Scientist: A glutamate sits among lysines, arginines and hydrophobic side chains on a helix near the end of this target, the methylated-DNA--protein-cysteine methyltransferase of Methanocaldococcus jannaschii. The binder is a nanobody, and numbering runs sequentially along each chain, without an antibody scheme.

The target is: MIIQIEEYFIGMIFKGNQLVRNTIPLRREEIFNFMDGEVVSNPEDEHLKVAEIILKLYFAEIDDKKVRELISYKLEVPEFTKKVLDIVKDIEFGKTLTYGDIAKKLNTSPRAVGMALKRNPLPLIIPCHRVVAKNSLGGYSYGLDKKKFILERERLNMVSFKFNKVY

The starting nanobody is: DVQLVESGGGLVQAGGSLRLSCAASGFTISDYYMYWGRQAPGKGREWVSGISPVEGLTAYASSVKGRFTISRDNAKNTLYLQMNNLKPEDTALYYCARLDLGPYIDTLYWGQGTQVTVSS

Colleague: That glutamate is the target's E152. Every structure and outcome here is a computed prediction, presumably a sensible guess, but never a measurement. Each variant is compared with the incumbent, the best design so far.

Scientist: What happens with T58I+L101E, in the binder's CDR2 and CDR3 loops?

Colleague: The starting design has no reliable placement on the target, so neither old residue has contacts to describe. With these substitutions the modelled interface stays just as poor. The placement remains uncertain, and the start remains the incumbent.

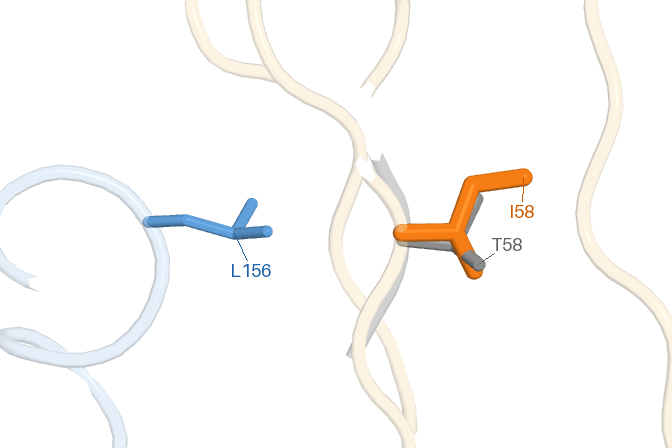
T58I is shown near target L156, with the old side chain gray, the new one orange and the target's residues blue. Here and below, any dashes link polar atoms that lie close in one sampled model; the text counts only contacts that most of the models share.

Scientist: And E55L+L101M, in the same loops?

Colleague: Again the old residues have no dependable contacts. The modelled interface improves greatly, making this the incumbent. Binder L55 rests against target K148, F149 and E152, and its backbone hydrogen-bonds to E152, while binder M101 lies against target R155. Leucine plausibly suits the aromatic ring and the hydrocarbon stems of the charged residues, where glutamate could repel E152. This variant alone cannot divide the credit between the substitutions.

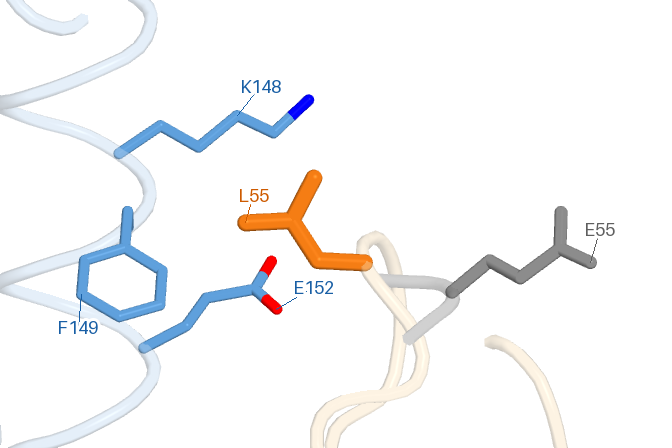
E55L is shown with target K148, F149 and E152, the old binder overlaid on the new pose.

Scientist: What about V54S, next door in CDR2?

Colleague: The valine leans on target K148. With serine the modelled interface improves, and the substitution is carried forward. S54 hydrogen-bonds to K148 and, through its backbone, to target E152. A small hydroxyl group probably suits the lysine's charged tip better than valine's methyl groups do.

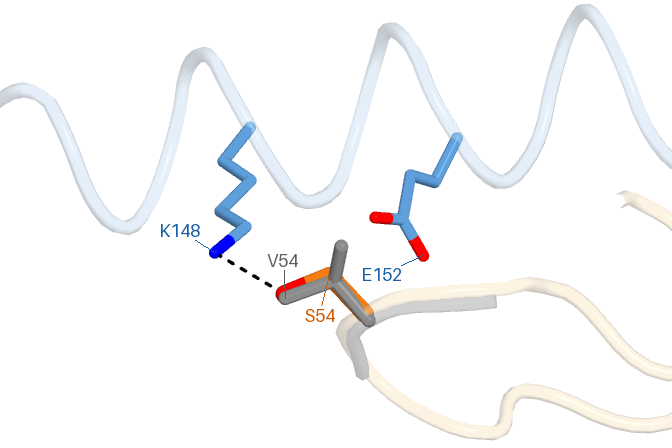
V54S is shown beside target K148 and E152.

Scientist: How does S54G+I105E compare?

Colleague: Binder S54 makes those hydrogen bonds, while I105 in CDR3 has no consistent target partner. The modelled interface deteriorates sharply. G54 only grazes target E152, E105 finds no steady partner either, and binder L55 loses contact with target F149. Losing the hydroxyl and loosening the loop could explain it, though the added charge may contribute.

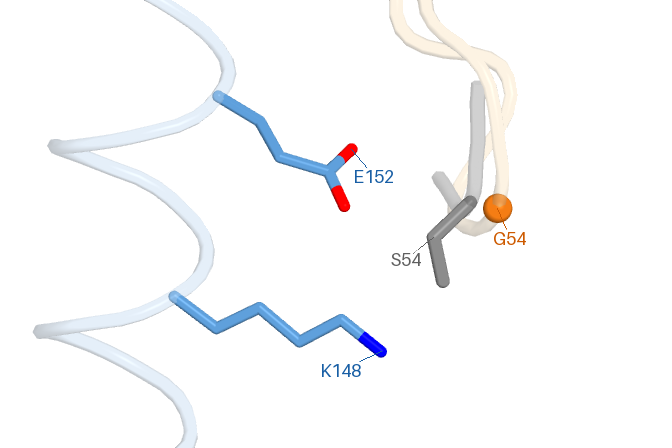
S54G is shown with target K148 and E152.

Scientist: What does S52N do?

Colleague: S52, in CDR2, sits against target E152 and hydrogen-bonds to it. The modelled interface deteriorates severely, and the binder can no longer be placed reliably. Asparagine can also form hydrogen bonds, so I infer that serine's size and geometry matter here, beyond its polarity.

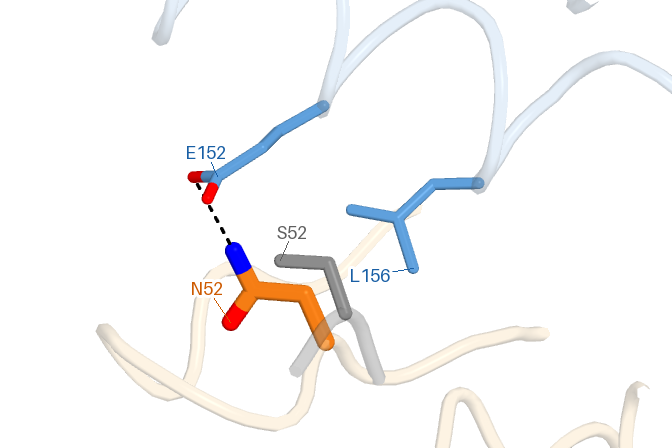
S52N is shown near target E152 and L156.

Scientist: And G50V+L55Y, both in CDR2?

Colleague: G50 just brushes target L156, and L55 covers target K148, F149 and E152. There is a large deterioration in the modelled interface. V50 now presses on L156, and Y55 keeps leucine's partners while hydrogen-bonding to the backbone of target D145. However, binder Y35 loses its packing against L156, and binder T58 its backbone bond to target R153. The added bulk may displace neighbours, but neither substitution is isolated here.

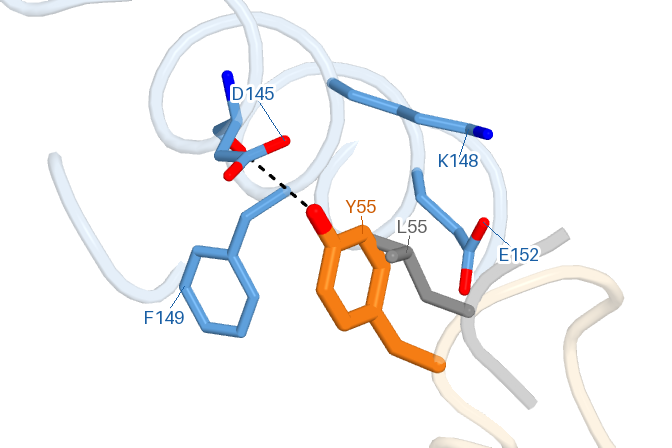
L55Y is shown with target D145, K148, F149 and E152.

Scientist: What comes of L57Q+D106Y?

Colleague: L57 in CDR2 lies across target F149, E152 and R153, and D106 in CDR3 forms salt bridges with target K95 and R155. The modelled interface deteriorates greatly. Q57 still touches F149 and R153 and bonds to the F149 backbone, but leaves E152. Y106 trades the salt bridges for contact with target M158, K162 and F163. Either the more polar side chain at 57 or the exchange of charge for bulk at 106 could be responsible.

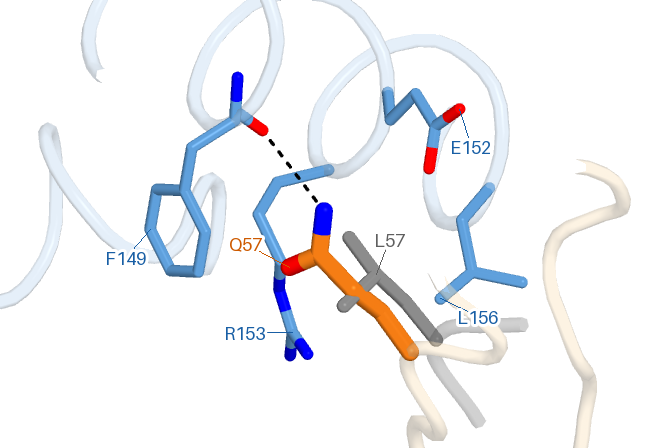
L57Q is shown among target F149, E152, R153 and L156.

Scientist: How about A59T?

Colleague: This CDR2 alanine touches target L156. The modelled interface is essentially unchanged, so the incumbent stays. Threonine keeps that contact and adds a hydrogen bond to target N157. A new hydrogen bond need not bring a net gain, perhaps because both partners must give up water to form it.

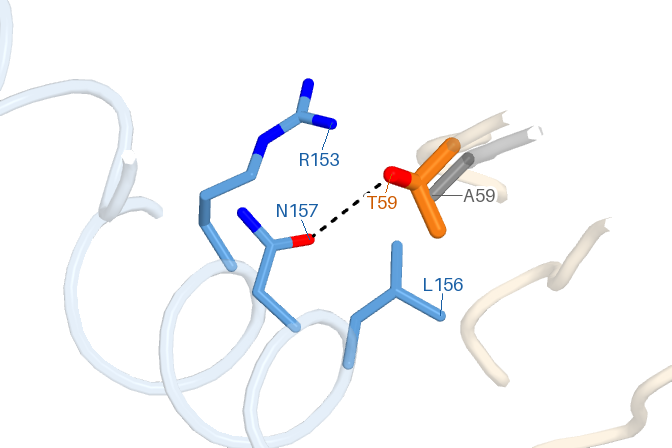
A59T is shown with target R153, L156 and N157.

Scientist: And M101Y, over in CDR3?

Colleague: The methionine rests on target R155. With tyrosine, the modelled interface holds about level, and methionine is retained. Y101 both lies against R155 and hydrogen-bonds to it, which suggests there is room for a ring but little to gain from one.

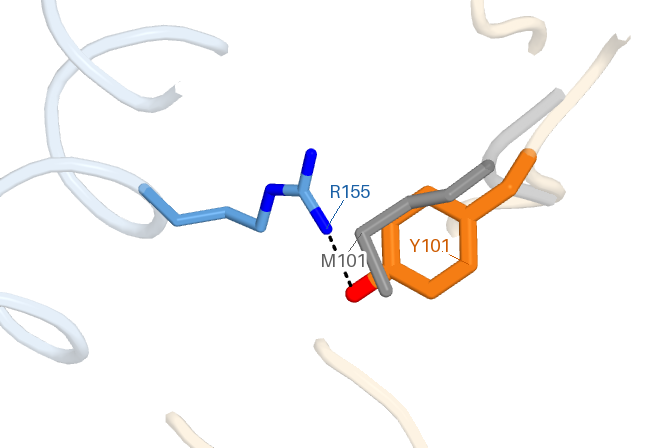
M101Y is shown beside target R155.

Scientist: What happens with Y33N+S54V?

Colleague: Y33 in CDR1 spans target E152, R155 and L156, while S54 bonds to target K148 and E152. The modelled interface deteriorates. N33 scarcely reaches R155 and L156, and V54 touches K148 without serine's hydrogen bonds. Valine is already the less favored residue at 54, so the cost of shortening residue 33 cannot be read separately.

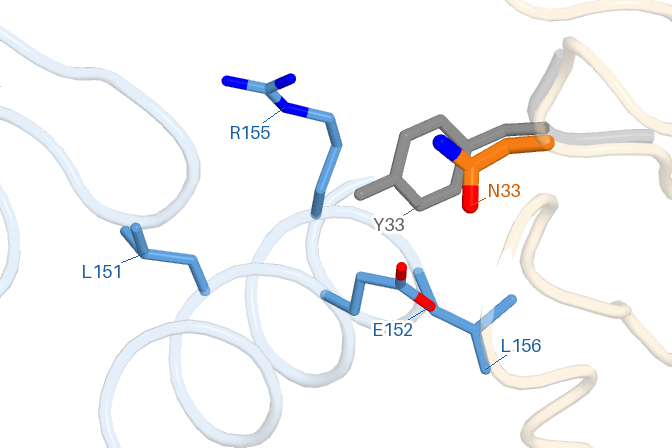
Y33N is shown with target L151, E152, R155 and L156.

Scientist: What about L55E by itself?

Colleague: That replaces the leucine lying on target K148, F149 and E152 with the starting residue. The modelled interface deteriorates steeply. E55 forms a salt bridge with K148, but also brings its negative charge close to E152, and binder S52 and S54 lose their hydrogen bonds to E152 and K148 respectively. Repulsion and lost hydrophobic contact probably outweigh the new ion pair.

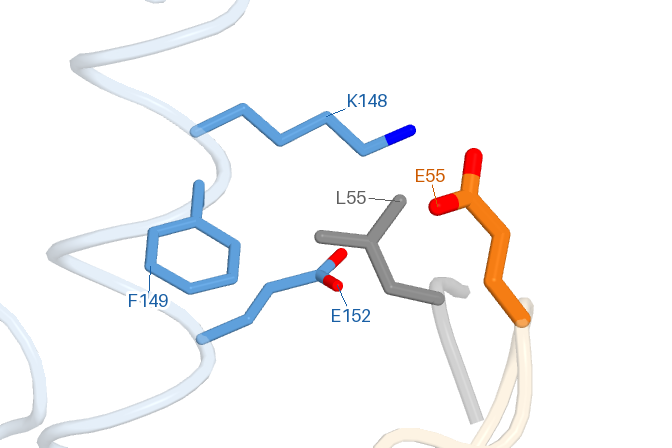
L55E is shown with target K148, F149 and E152.

Scientist: How does S52Y+T58Y fare?

Colleague: Binder S52 bonds to target E152, and T58 uses its backbone to bond to target R153. Here the modelled interface deteriorates. The binder adopts a different pose, with Y52 against target F149 and Y58 lacking a stable partner. A ring may not fit where serine sits, although either substitution could drive the shift.

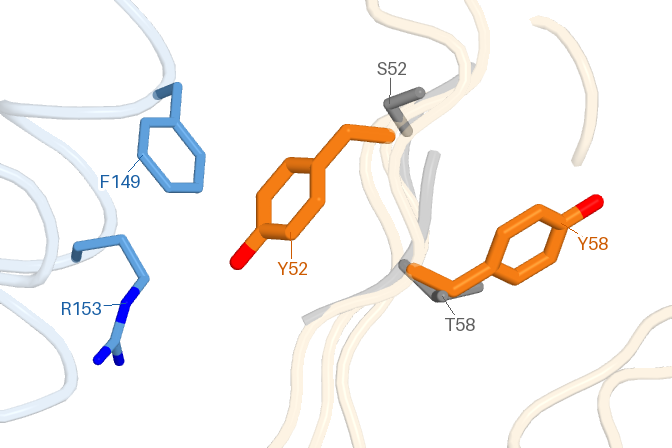
S52Y+T58Y is shown with target F149 and R153, the old binder overlaid on the new pose.

Scientist: And M101L?

Colleague: Methionine's partner is target R155. Restoring the starting leucine leaves the modelled interface about the same, and the incumbent keeps M101. Leucine lies against R155 too, so all of leucine, methionine and tyrosine seem to serve. This points to E55L as the main source of the gain from E55L+L101M.

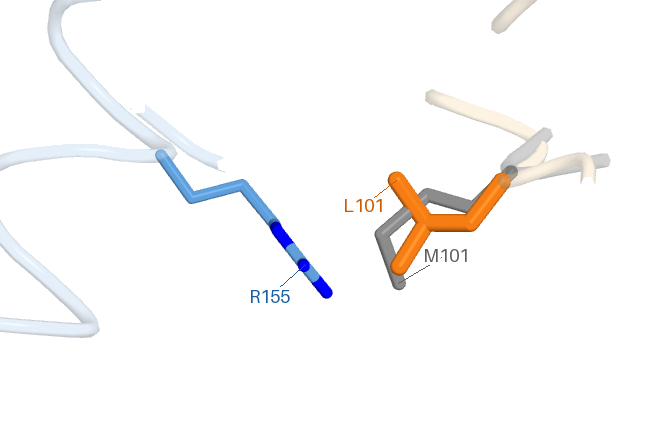
M101L is shown next to target R155.

Scientist: What does A59Q do?

Colleague: The alanine's contact is with target L156. The modelled interface improves slightly, and this variant becomes the incumbent. Q59 lies along target L156 and N157 and hydrogen-bonds to N157, while the binder's framework R45 gains contact with target Y167. Since threonine also bonds to N157, the small advantage may come from glutamine's longer reach and extra packing.

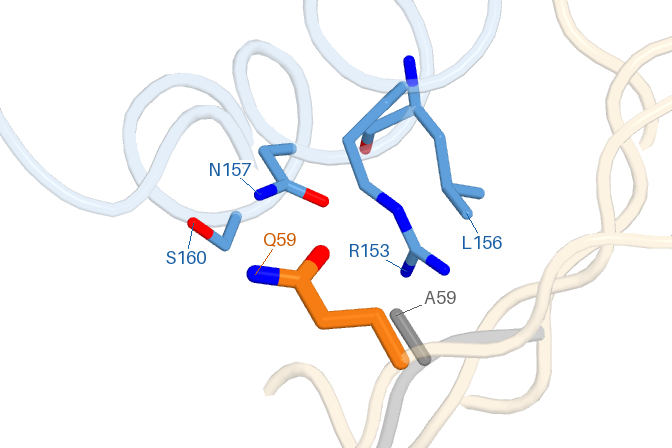
A59Q is shown with target R153, L156, N157 and S160.

Scientist: What about L55T?

Colleague: The leucine still nestles against target K148, F149 and E152. With threonine the modelled interface deteriorates drastically, and no dependable pose emerges. Threonine is uncharged, so avoiding repulsion is apparently insufficient. It is probably too short and polar to cover this patch.

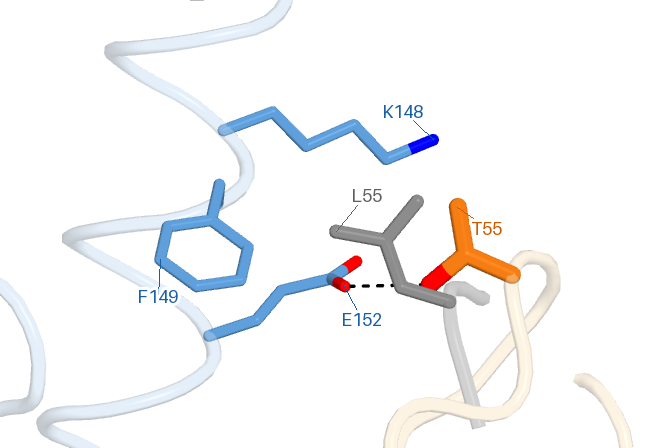
L55T is shown near target K148, F149 and E152.

Scientist: And P53D+L55E?

Colleague: P53 in CDR2 touches target E152, as does L55 alongside target K148 and F149. The modelled interface deteriorates greatly, leaving the binder's position unresolved. Placing acidic side chains near E152 probably causes repulsion, and removing proline may relax the loop. L55E is very costly alone, so the effect of P53D remains unknown.

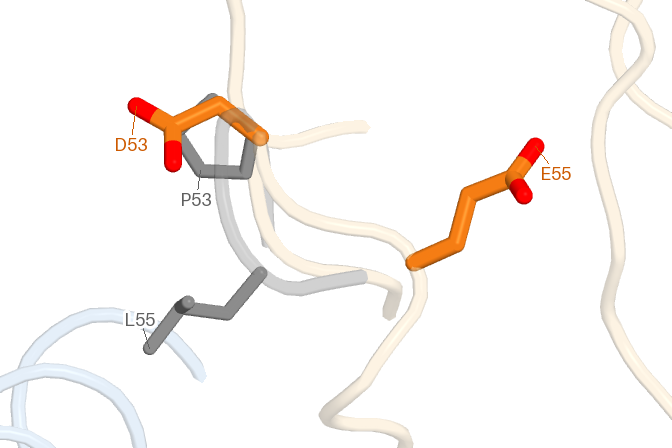
P53D+L55E is shown with the old binder overlaid on the new pose and no target residue near enough to draw.

Scientist: How does L55Y fare on its own?

Colleague: Leucine contacts target K148, F149 and E152, with a backbone bond to E152. The modelled interface deteriorates by a wide margin. Tyrosine keeps that bond, touches K148 and F149, and bonds to the backbone of target D145, but no longer packs against E152. Binder D106 also loses its salt bridge to target K95. Both variants containing Y55 fare badly, suggesting that the ring fits less well than leucine's compact branch.

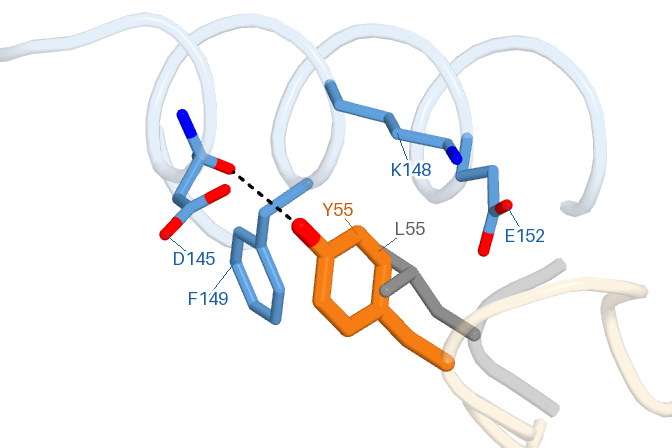
L55Y is shown beside target D145, K148, F149 and E152.

Scientist: What happens with Y33M?

Colleague: This CDR1 tyrosine lies over target E152, R155 and L156. The modelled interface deteriorates heavily. Methionine touches the same residues, so its own contacts do not explain the result. Elsewhere, binder Y35 loses its bond to the L156 backbone and binder Q59 its packing against target N157. The rigid ring may help hold the surrounding interface in place.

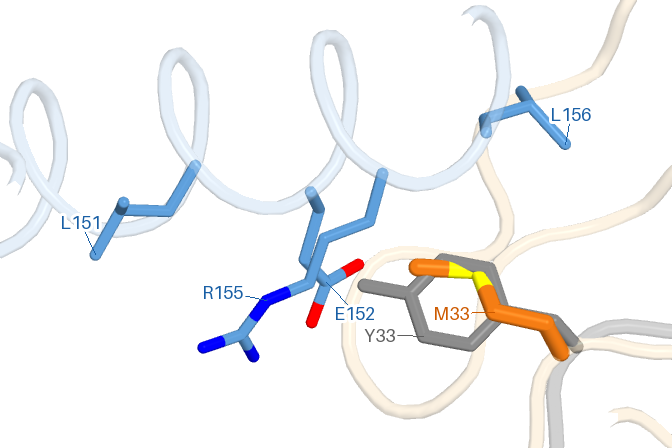
Y33M is shown with target L151, E152, R155 and L156.

Scientist: And Q59N+D106Q?

Colleague: Binder Q59 touches target L156 and bonds to N157, and in this incumbent D106 forms salt bridges with target K95 and K162. The modelled interface shows no real change, and the incumbent stands. N59 touches L156 and bonds to target N157 and S160, while Q106 rests on target M158. The salt bridges therefore look dispensable, unless one substitution compensates for the other.

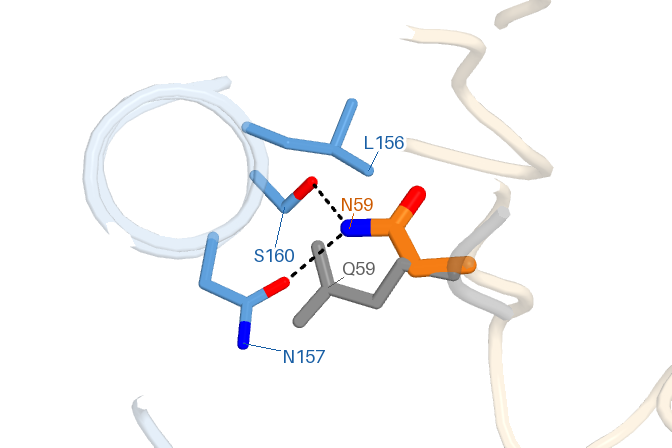
Q59N is shown with target L156, N157 and S160.

Scientist: Which design comes out best overall?

Colleague: The one carrying V54S+E55L+A59Q+L101M. Its modelled interface improves greatly on the start and is confidently predicted. Its sequence is: DVQLVESGGGLVQAGGSLRLSCAASGFTISDYYMYWGRQAPGKGREWVSGISPSLGLTQYASSVKGRFTISRDNAKNTLYLQMNNLKPEDTALYYCARLDMGPYIDTLYWGQGTQVTVSS

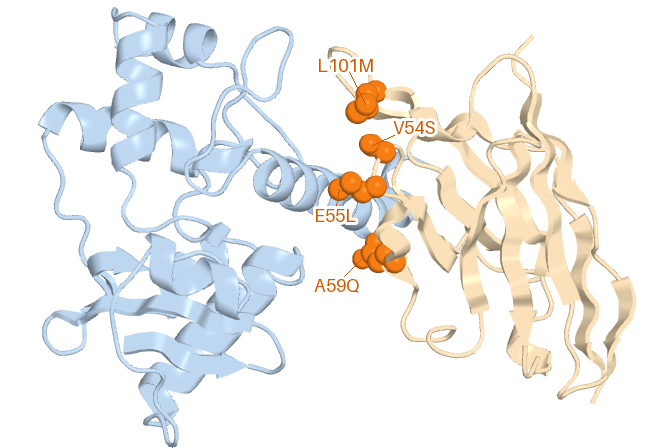
The whole final complex is shown with the target pale blue, the binder pale orange and the side chains that differ from the start as orange spheres.

Scientist: So what does this target want from a binder?

Colleague: The predictions favor a CDR2 that fits closely around target E152, combining small polar side chains with hydrophobic ones. That means serines at binder 52 and 54 for hydrogen bonds to target E152 and K148, and leucine at 55 against target K148, F149 and E152. They also favor tyrosine at binder 33, over target E152, R155 and L156, and slightly favor glutamine over alanine at 59. Binder P53 and L57 pack around E152 too, though neither is varied alone.

Farther along the target, binder Y35 and L99 meet V159, while binder W47, L108 and W110 gather around F163, but their preferences are untested. Binder 101 accepts leucine, methionine or tyrosine against target R155, and binder 106 may not need a charge.

The predictions disfavor negative charge near target E152, larger residues at binder 52, threonine or tyrosine at 55, and loss of the ring at 33. Above all, they favor preserving the close fit around E152 over adding a hydrogen bond or salt bridge that disturbs it.